The starting design is an 80-residue minibinder that lays two helices against its target, a DUF2750 domain-containing protein. All structures and effects of edits described here are inferred from computer predictions, not measured.

Target sequence: MRNPYQRKAASKSQTTPSGSSLKDAYRQFIQNIVMQRHVIALYHDGWALCSTPSGQHALSVWQNKSLAKLLIKDNWAQYEIQEVPLLAFIEKLIPFLKENNTILSLDLTPEGNNLLVSPDSLLLDIKNFLYQIYLQRPDVFAELKLPLPRDIRLHNSASS

Starting binder sequence: HKSPEEKLEEAKKELEEDNKNVLENYNVLKKRTGDEEELQDLIDTAFEGIRKDKREKYGDKFDGLVDEYKQRVIEIVKNQ

Backbone model:
């Protein structure tokens, strides 16, 4: 059995207009998961995966539970919502995805729309947003106890 | 209680690692964008964060050292 939603693979169902609205959605996703300090995923004996047209696996994550709940049907009917803390996402889940050549599907909809992003790209953009808060809103950074951007490594200190 | 020379050596080792991280981030961003302003902004933002970190840990005595290490990154990416 193939991964769920294979027939309407998310990357091939990209909506128009492109560019500007996709960048805004991506920025909003990053802002939300950082400010709320978690990301939403689905789990049932493994994480909920979808496939790209090239056959690469993507782990599906959402900015909130309401979006994820729309996907708990059909092949994913037995999946349950998991709230993944931001630090665990950064330090454990992202390295796991990199090791397994798996990318990320952000905010998959029932219509098959999503954003596909590499773990390195998402981690970089999370780090950059954390830098902006760290420099411009240190009060918010301290109140939320956000991770220091310098402690976030794209590689786990291994030589390249 | 660390001596001034021990603090300097510690800061240099930290900045060598900081430079390595900035270059890794730069290379990831460069693969997906040709926007020179975005690439430069990544470097500038990272080193403002590094400066803040060193000031909090050591005071302002290493601002010049931070500037020196930033220029090393700029030279490396300029020659790519």
């Amino acid at each position: 059995m193939r991964n769920p939603y294979q027939r309407k693979a998310a990357s091939k169902s990209q909506t128009t207009p492109s560019g500007s609205s996709l960048k805004d959605a991506y920025r909003q996703f990053i802002q939300n998961i950082v400010m709320q300090r978690h990301v939403i995923a689905l789990y049932h004996d493994g994480w909920a995966l979808c496939s790209t047209p090239s056959g690469q696996h993507a782990l599906s994550v959402w900015q909130n539970k309401s979006l994820a709940k729309l996907l708990i049907k059909d092949n994913w009917a037995q999946y349950e919502i998991q709230e993944v803390p931001l630090l665990a996402f950064i330090e454990k889940l992202i390295p796991f995805l990199k090791e397994n050549n798996t990318i990320l599907s952000l905010d998959l909809t029932p219509e098959g729309n999503n954003l596909l992003v590499s773990p390195d790209s998402l981690l970089l953009d999370i780090k950059n947003f954390l830098y902006q808060i760290y420099l411009q809103r240190p009060d918010v950074f301290a109140e939320l106890k956000l991770p220091l951007p310098r402690d976030i490594r794209l590689h786990n200190s291994a030589s390249s | 209680h660390k001596s001034p020379e021990e603090k300097l050596e510690e800061a240099k080792k930290e900045l060598e690692e900081d430079n390595k991280n900035v270059l890794e981030n730069y290379n990831v961003l460069k693969k997906r964008t040709g926007d020179e302003e975005e690439l430069q902004d990544l470097i500038d933002t990272a080193f403002e964060g590094i400066r803040k970190d060193k000031r909090e840990k050591y005071g302002d005595k290493f601002d010049g050292l931070v500037d020196e290490y930033k220029q090393r990154v700029i030279e490396i990416v300029k020659n790519q």

On the binder's first helix, Glu17, Asn21 and Glu24 meet a target loop at Arg153 and His155. Binder residues Asn25, Val28 and Leu29 gather around the target's Leu124, while Arg32 reaches its Ser121 and Asp125. The second helix brings Leu42 to that same leucine, then runs Thr45, Glu48, Lys52 and Asp53 past the target's Tyr131, Tyr134, Leu135 and Arg150.

Each new design is made from, and compared with, the best one so far: the incumbent.

## Phenylalanine at 42, aspartate at 56

The binder's Leu42 rests against target Leu124, and its Glu56 grazes target Tyr134. Is p.Leu42Phe/p.Glu56Asp expected to increase affinity? No, a large decrease is expected, and the binder can no longer be placed reliably. Either the bulkier ring or the shorter acid could be responsible.

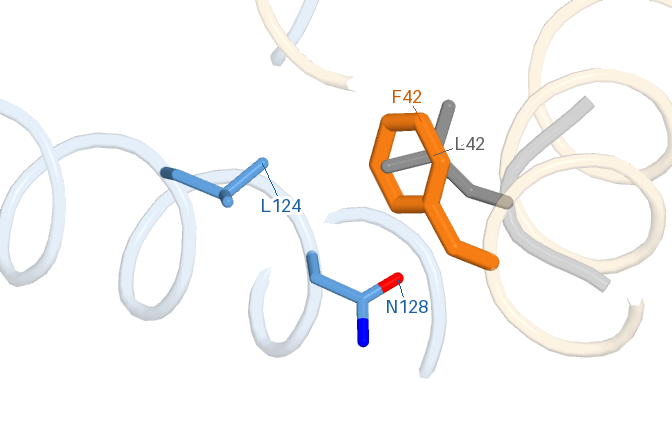
The p.Leu42Phe edit, with the old side chain in gray, the new one in orange, and target residues Leu124 and Asn128 in blue. Dashes in these pictures mark polar contacts in a single prediction; the discussion ignores those that don't recur across predictions.

## Lysine at 56

If we swap in p.Glu56Lys, reversing the charge that brushes target Tyr134, does the predicted hold change? Yes, it weakens sharply, leaving no dependable pose. So faint a contact does not explain the loss, though a positive charge may be unwelcome near the target's Arg150.

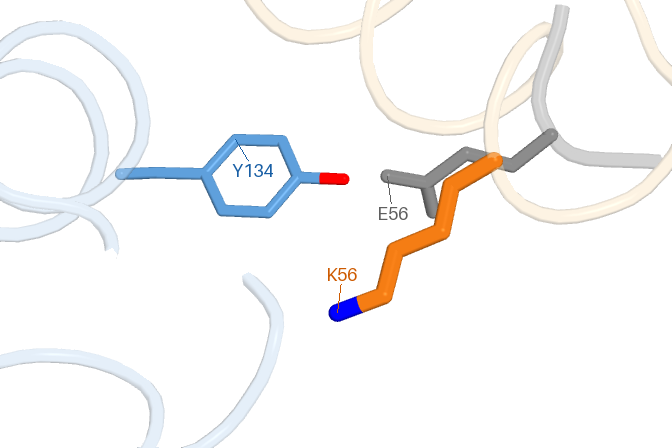
The p.Glu56Lys edit beside target Tyr134.

## Methionine at 42

Might p.Leu42Met, which replaces a leucine lying against target Leu124, be expected to bind more poorly? No, predicted binding is similar, and the incumbent stays. Met42 only skims target Asn128, while binder Asn21 gains a hydrogen bond to target Lys127. A flexible hydrophobic side chain seems acceptable here even without the Leu124 contact.

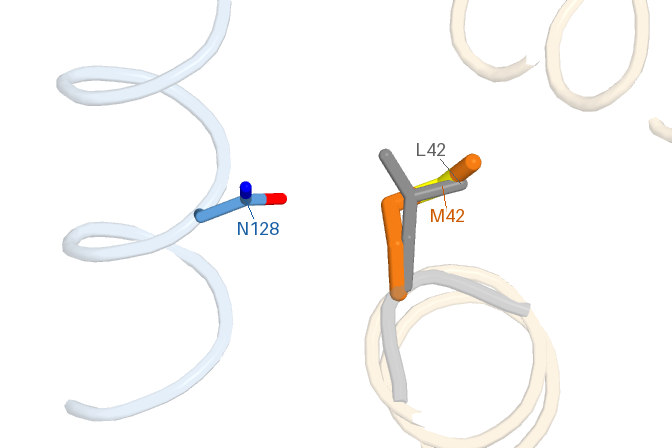
The p.Leu42Met edit near target Asn128, with the old binder laid onto the new pose.

## Tyrosine at 42, aspartate at 48

Binder residues Leu42 and Glu48 lean on the target's Leu124 and Leu135, respectively. What's the likely effect of p.Leu42Tyr/p.Glu48Asp? A loss in binding is expected. Both new residues keep the old partners, so the contacts offer no explanation, and neither edit can be singled out.

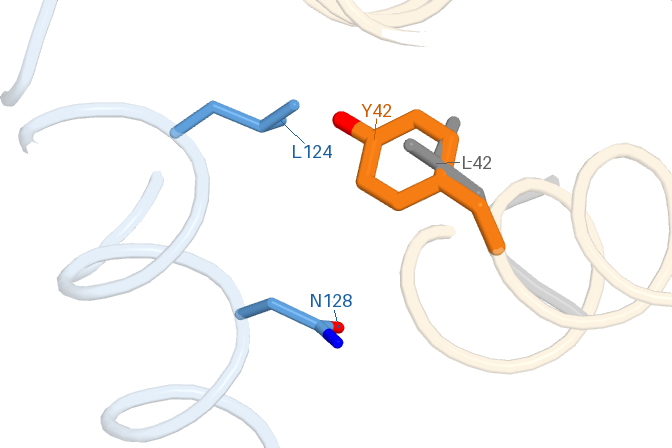
The p.Leu42Tyr edit with target Leu124 and Asn128.

## Tyrosine at 32, glutamate at 53

Binder Arg32 hydrogen-bonds to target Ser121 and forms a salt bridge with Asp125. Binder Asp53 does likewise with target Tyr134 and Arg150. Does p.Arg32Tyr/p.Asp53Glu give the target a stronger predicted partner? No, a far weaker one, with no convincing placement. Polar contacts depend on reach and geometry, and these edits may disturb them at both ends of the interface.

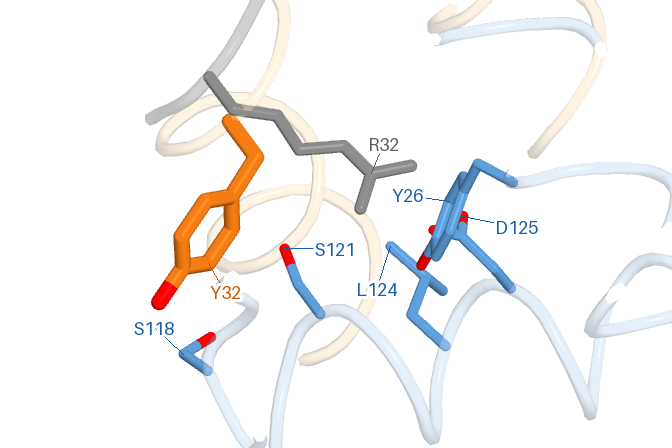
The p.Arg32Tyr edit laid onto the earlier pose, near target Ser121, Leu124 and Asp125.

## Alanine at 32

The edit p.Arg32Ala trims away the side chain that reaches target Ser121 and Asp125. In predicted binding, is it an improvement or a regression? A large regression, and the binder's position becomes uncertain. Alanine's methyl group can supply neither the hydrogen bonds nor the salt bridge, which suggests that they anchor the first helix.

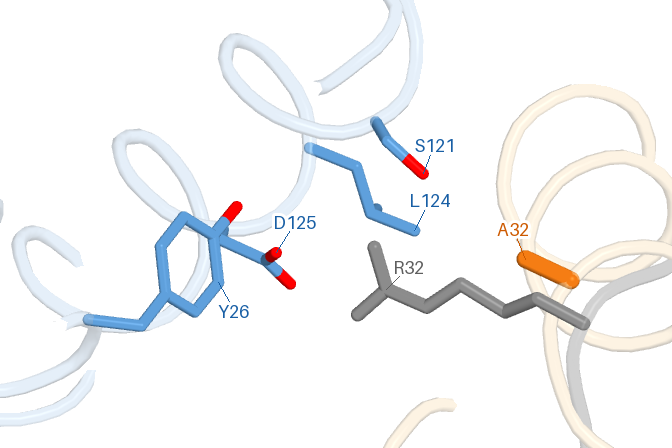
The p.Arg32Ala edit laid onto the earlier pose, with target Tyr26, Ser121, Leu124 and Asp125.

## Lysine at 45, glutamate at 49

Binder Thr45 sits against target Tyr131, and Gly49 lightly meets the target's Tyr131, Tyr134 and Leu135. Is p.Thr45Lys/p.Gly49Glu expected to raise affinity? No, a steep drop is expected, and no trustworthy pose emerges. Pressing long, charged side chains onto a largely hydrophobic patch is probably costly, though each edit's share is unknown.

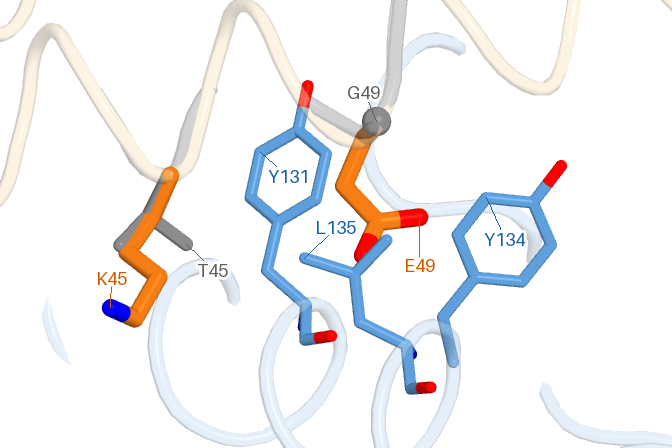
The p.Thr45Lys/p.Gly49Glu edits laid onto the earlier pose, facing target Tyr131, Tyr134 and Leu135.

## Proline at 42, leucine at 53

The binder's Leu42 touches target Leu124, and its Asp53 bonds with target Tyr134 and Arg150. With p.Leu42Pro/p.Asp53Leu swapped in, does the modelled binder hold on any differently? Yes, it loses much of its hold and has no settled position. Proline tends to break helices and leucine cannot form a salt bridge, so either could do the damage.

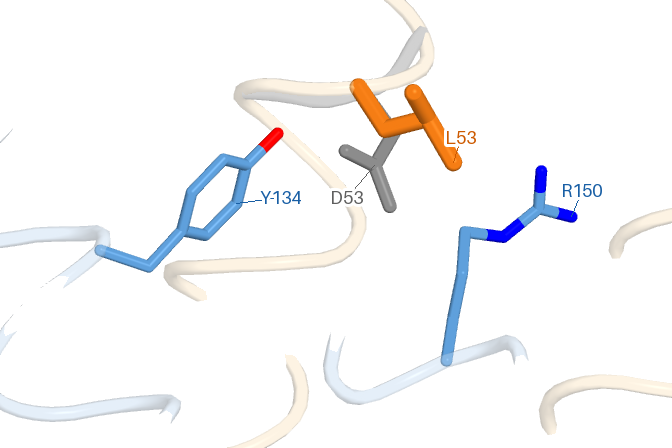
The p.Asp53Leu edit laid onto the earlier pose, beside target Tyr134 and Arg150.

## Tyrosine at 32 alone

Might p.Arg32Tyr by itself, replacing the partner of target Ser121 and Asp125, be expected to bind more poorly? Yes, much poorer binding is expected, again without a reliable pose. The edit is thus harmful even with binder Asp53 intact. Since both alanine and tyrosine fail, arginine's charge and reach probably matter more than its bulk.

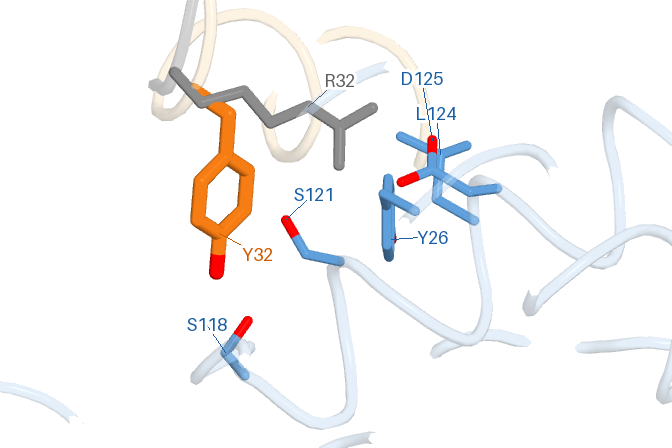
The lone p.Arg32Tyr edit laid onto the earlier pose, near target Ser118, Ser121 and Asp125.

## Phenylalanine at 49, isoleucine at 52

Binder Gly49 just reaches target Tyr131, Tyr134 and Leu135, and binder Lys52 lies along the latter two. What's the likely effect of p.Gly49Phe/p.Lys52Ile? Binding is predicted to weaken.

Phe49 nestles against target Tyr131, Tyr134, Leu148 and Pro149, Ile52 keeps only Tyr134, and binder Asn21 gains a hydrogen bond to target Lys127. However, the first helix loses contacts with target Leu154 and His155. Added bulk on one helix may shift the other away from this loop.

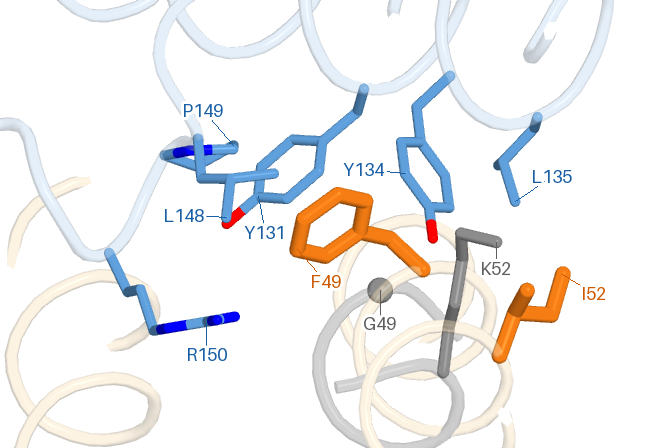
The p.Gly49Phe/p.Lys52Ile edits among target Tyr131, Tyr134, Leu135, Leu148 and Pro149.

## Lysine at 42

The edit p.Leu42Lys puts a charge where leucine meets target Leu124. Does it give the target a stronger predicted partner than the incumbent? No, a much weaker one, whose placement is unclear. Methionine is similarly long and flexible yet tolerated, so the likely problem is charge beside a hydrophobic surface.

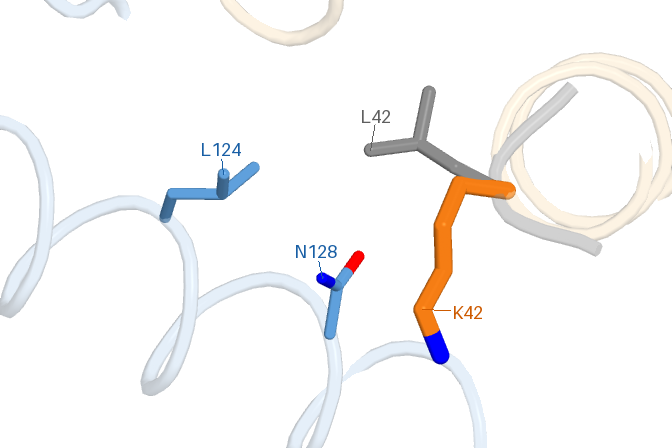
The p.Leu42Lys edit with target Leu124 and Asn128.

## Aspartate at 21

Binder Asn21 rests against target Arg153. In predicted binding, is p.Asn21Asp an improvement or a regression? A large improvement, and this design becomes the incumbent.

Asp21 keeps that contact and forms salt bridges with the target's Lys127 and Arg153. Aspartate is nearly the same shape as asparagine, so it probably adds attraction to these positive residues without needing extra room.

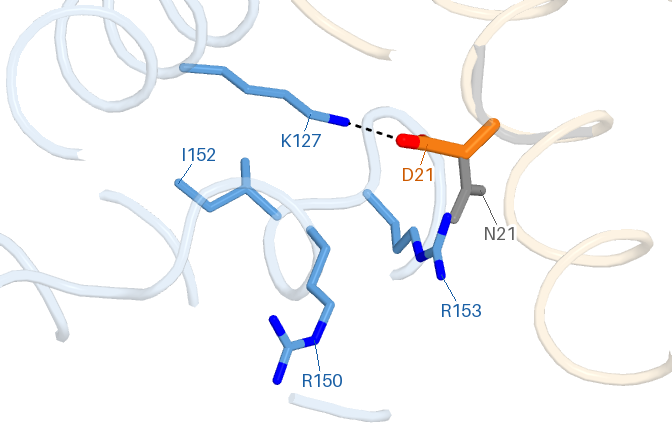
The p.Asn21Asp edit with target Lys127, Arg150, Ile152 and Arg153.

## Lysine at 36

With Asp21 now carried forward, is p.Glu36Lys, at a position with no lasting target contact, expected to increase affinity? No real change is expected, so the edit is dropped. Lys36 also stays clear of the target, which probably explains the tolerance. Elsewhere, binder Glu17 gains a backbone hydrogen bond with target Arg153, to no evident benefit.

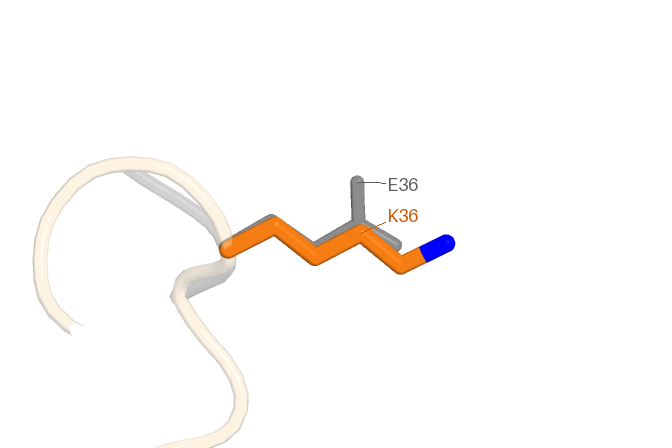
The p.Glu36Lys edit, with no target residue close enough to draw.

## Histidine at 25, methionine at 42

The incumbent's Asn25 touches target Leu124 and Lys127, and its Leu42 also meets Leu124. If we swap in p.Asn25His/p.Leu42Met, does the predicted hold change? Yes, it loosens.

His25 contacts target Leu124 and Leu154 but not Lys127, Met42 grazes target Asn128, and binder Lys54 comes near the like-charged target Arg150. Methionine's neutral showing points to histidine as the cause, although that comparison was made without Asp21.

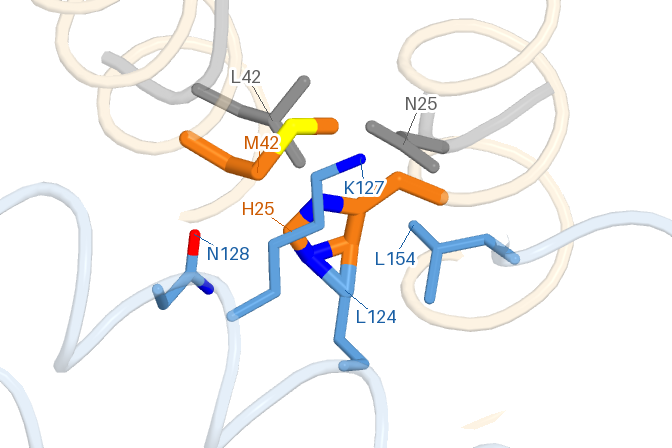
The p.Asn25His/p.Leu42Met edits with target Leu124, Lys127, Asn128 and Leu154.

## Threonine at 24

Binder Glu24 lies against target His155. Might p.Glu24Thr be expected to bind more poorly? No, binding is expected to be about the same, and the incumbent stands. Thr24 touches target Leu154 and His155, and binder Glu17 picks up a backbone hydrogen bond with target Arg153. Position 24 apparently does not need a charge.

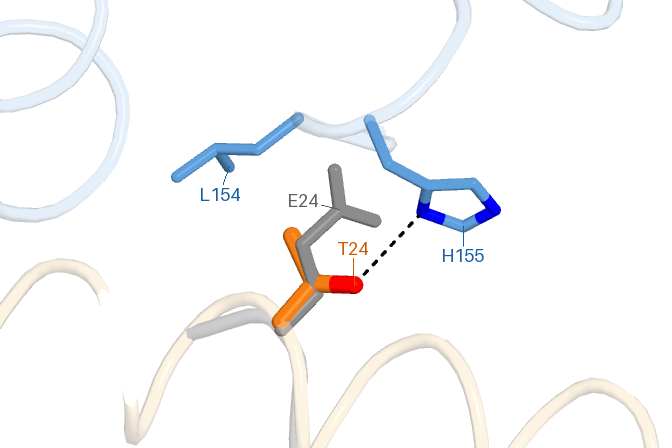
The p.Glu24Thr edit beside target Leu154 and His155.

## Aspartate at 25, lysine at 53

The binder's Asn25 contacts target Leu124 and Lys127, while its Asp53 engages target Tyr134 and Arg150. What is p.Asn25Asp/p.Asp53Lys likely to do? It is predicted to reduce binding.

Asp25 adds a salt bridge to Lys127. Lys53 contacts target Tyr134 and Leu148, but the bridge to Arg150 is gone. Binder Glu56 gains a hydrogen bond to Tyr134, while Glu24 and Thr45 let go of target His155 and Tyr131. Reversing the charge near Arg150 may outweigh anything Asp25 offers, but neither edit is tested alone.

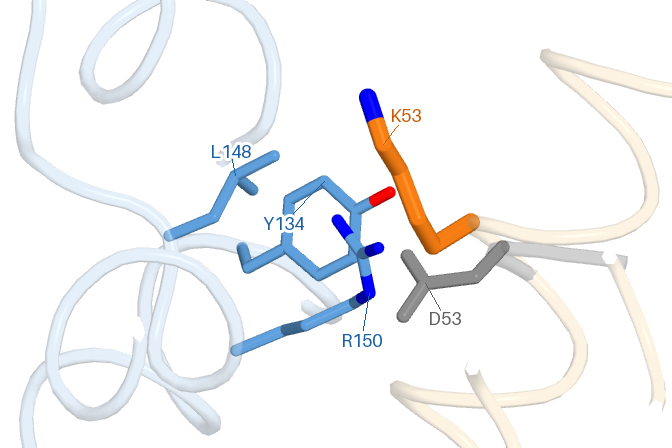
The p.Asp53Lys edit with target Tyr134, Leu148 and Arg150.

## Asparagine at 17

In the incumbent, Glu17 only brushes target Arg153. Does p.Glu17Asn give the target a stronger predicted partner? No, an equivalent one, so it is not kept. Asn17 makes a backbone hydrogen bond with Arg153. With binder Asp21 already pairing with that arginine, the charge at 17 may be dispensable.

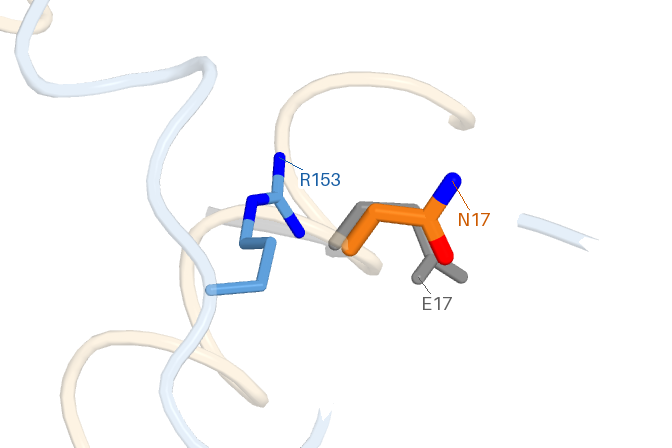
The p.Glu17Asn edit beside target Arg153.

## Tryptophan at 45

Binder Thr45 leans on target Tyr131. For predicted binding, is p.Thr45Trp a step forward or back? A long step back. Trp45 meets target Gln132 instead, binder Asp53 no longer sits snugly against target Tyr134, and binder Lys54 approaches the positive target Arg150. The big ring seems to displace the second helix.

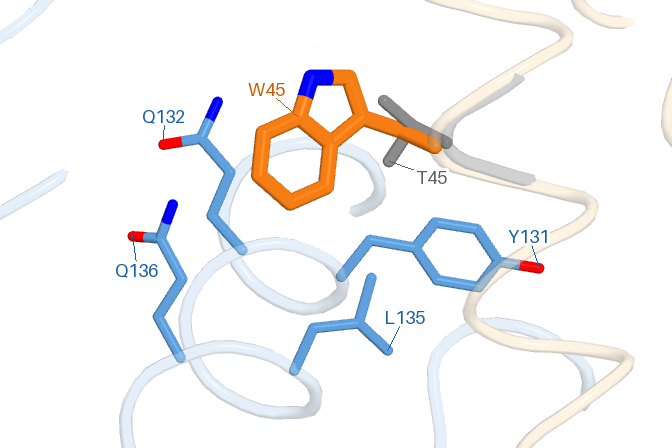
The p.Thr45Trp edit among target Tyr131, Gln132, Leu135 and Gln136.

## Lysine at 39, methionine at 46

The incumbent's Leu39 has no consistent target contact, and its Ala46 touches target Tyr131. Is p.Leu39Lys/p.Ala46Met expected to increase affinity? Yes, an increase is expected, making this the new incumbent.

Lys39 remains off the interface, and Met46 keeps the Tyr131 contact. Methionine may cover the ring more fully, and lysine may suit an exposed site, but the contacts do not settle which edit helps.

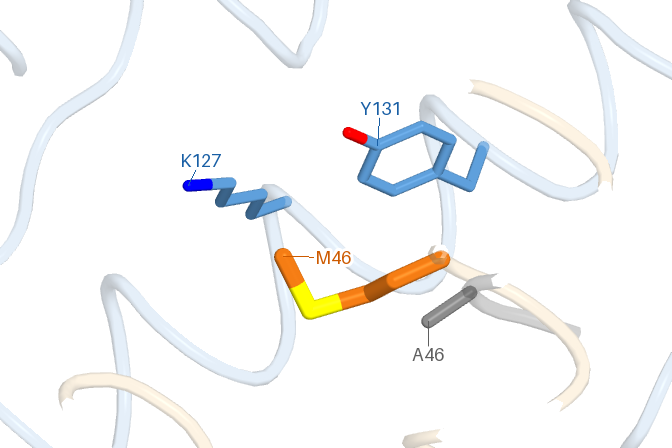
The p.Ala46Met edit with target Lys127 and Tyr131.

## What this target wants

The best design overall is p.Asn21Asp/p.Leu39Lys/p.Ala46Met. It has a confidently modelled interface and is predicted to bind far better than the starting design.

Final binder sequence: HKSPEEKLEEAKKELEEDNKDVLENYNVLKKRTGDEEEKQDLIDTMFEGIRKDKREKYGDKFDGLVDEYKQRVIEIVKNQ

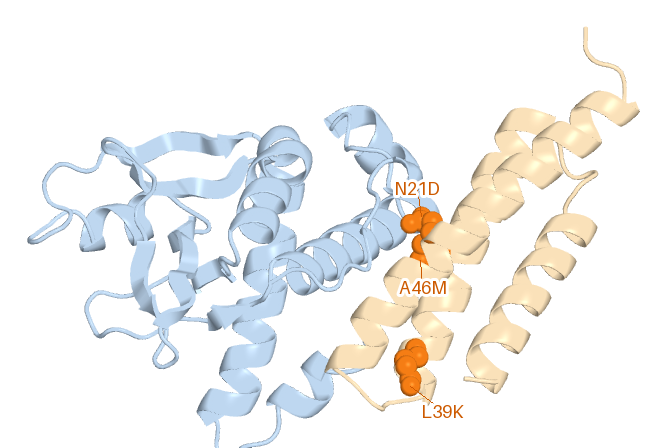
The whole final complex, with the target in pale blue, the binder in pale orange, and side chains that differ from the start as orange spheres.

The predictions favor matched charges around a hydrophobic center. The clearest cases are binder Asp21, facing target Lys127 and Arg153, and binder Arg32, facing target Ser121 and Asp125. They also favor keeping Asp53 against target Tyr134 and Arg150, though that evidence comes from paired edits, and keeping Glu56 despite its slight contact.

In the center, the favored binder surrounds target Leu124 with Asn25, Val28, Leu29 and Leu42, with methionine an acceptable alternative at 42. Val28 and Leu29 are supported by their contacts alone. Against target Tyr131, it offers a compact Thr45 and a hydrophobic Met46, the latter tested only alongside Lys39. Gly49 stays small, while Glu48 and Lys52 lie along target Leu135. Binder positions 17, 24 and 36 each tolerate the substitution tried.

The predictions argue against lysine at 42 or 56, tryptophan at 45, and giving up Arg32. Less directly, they discourage aromatic rings or proline at 42, histidine at 25, and large side chains at 49, where new contacts can come at the expense of existing ones.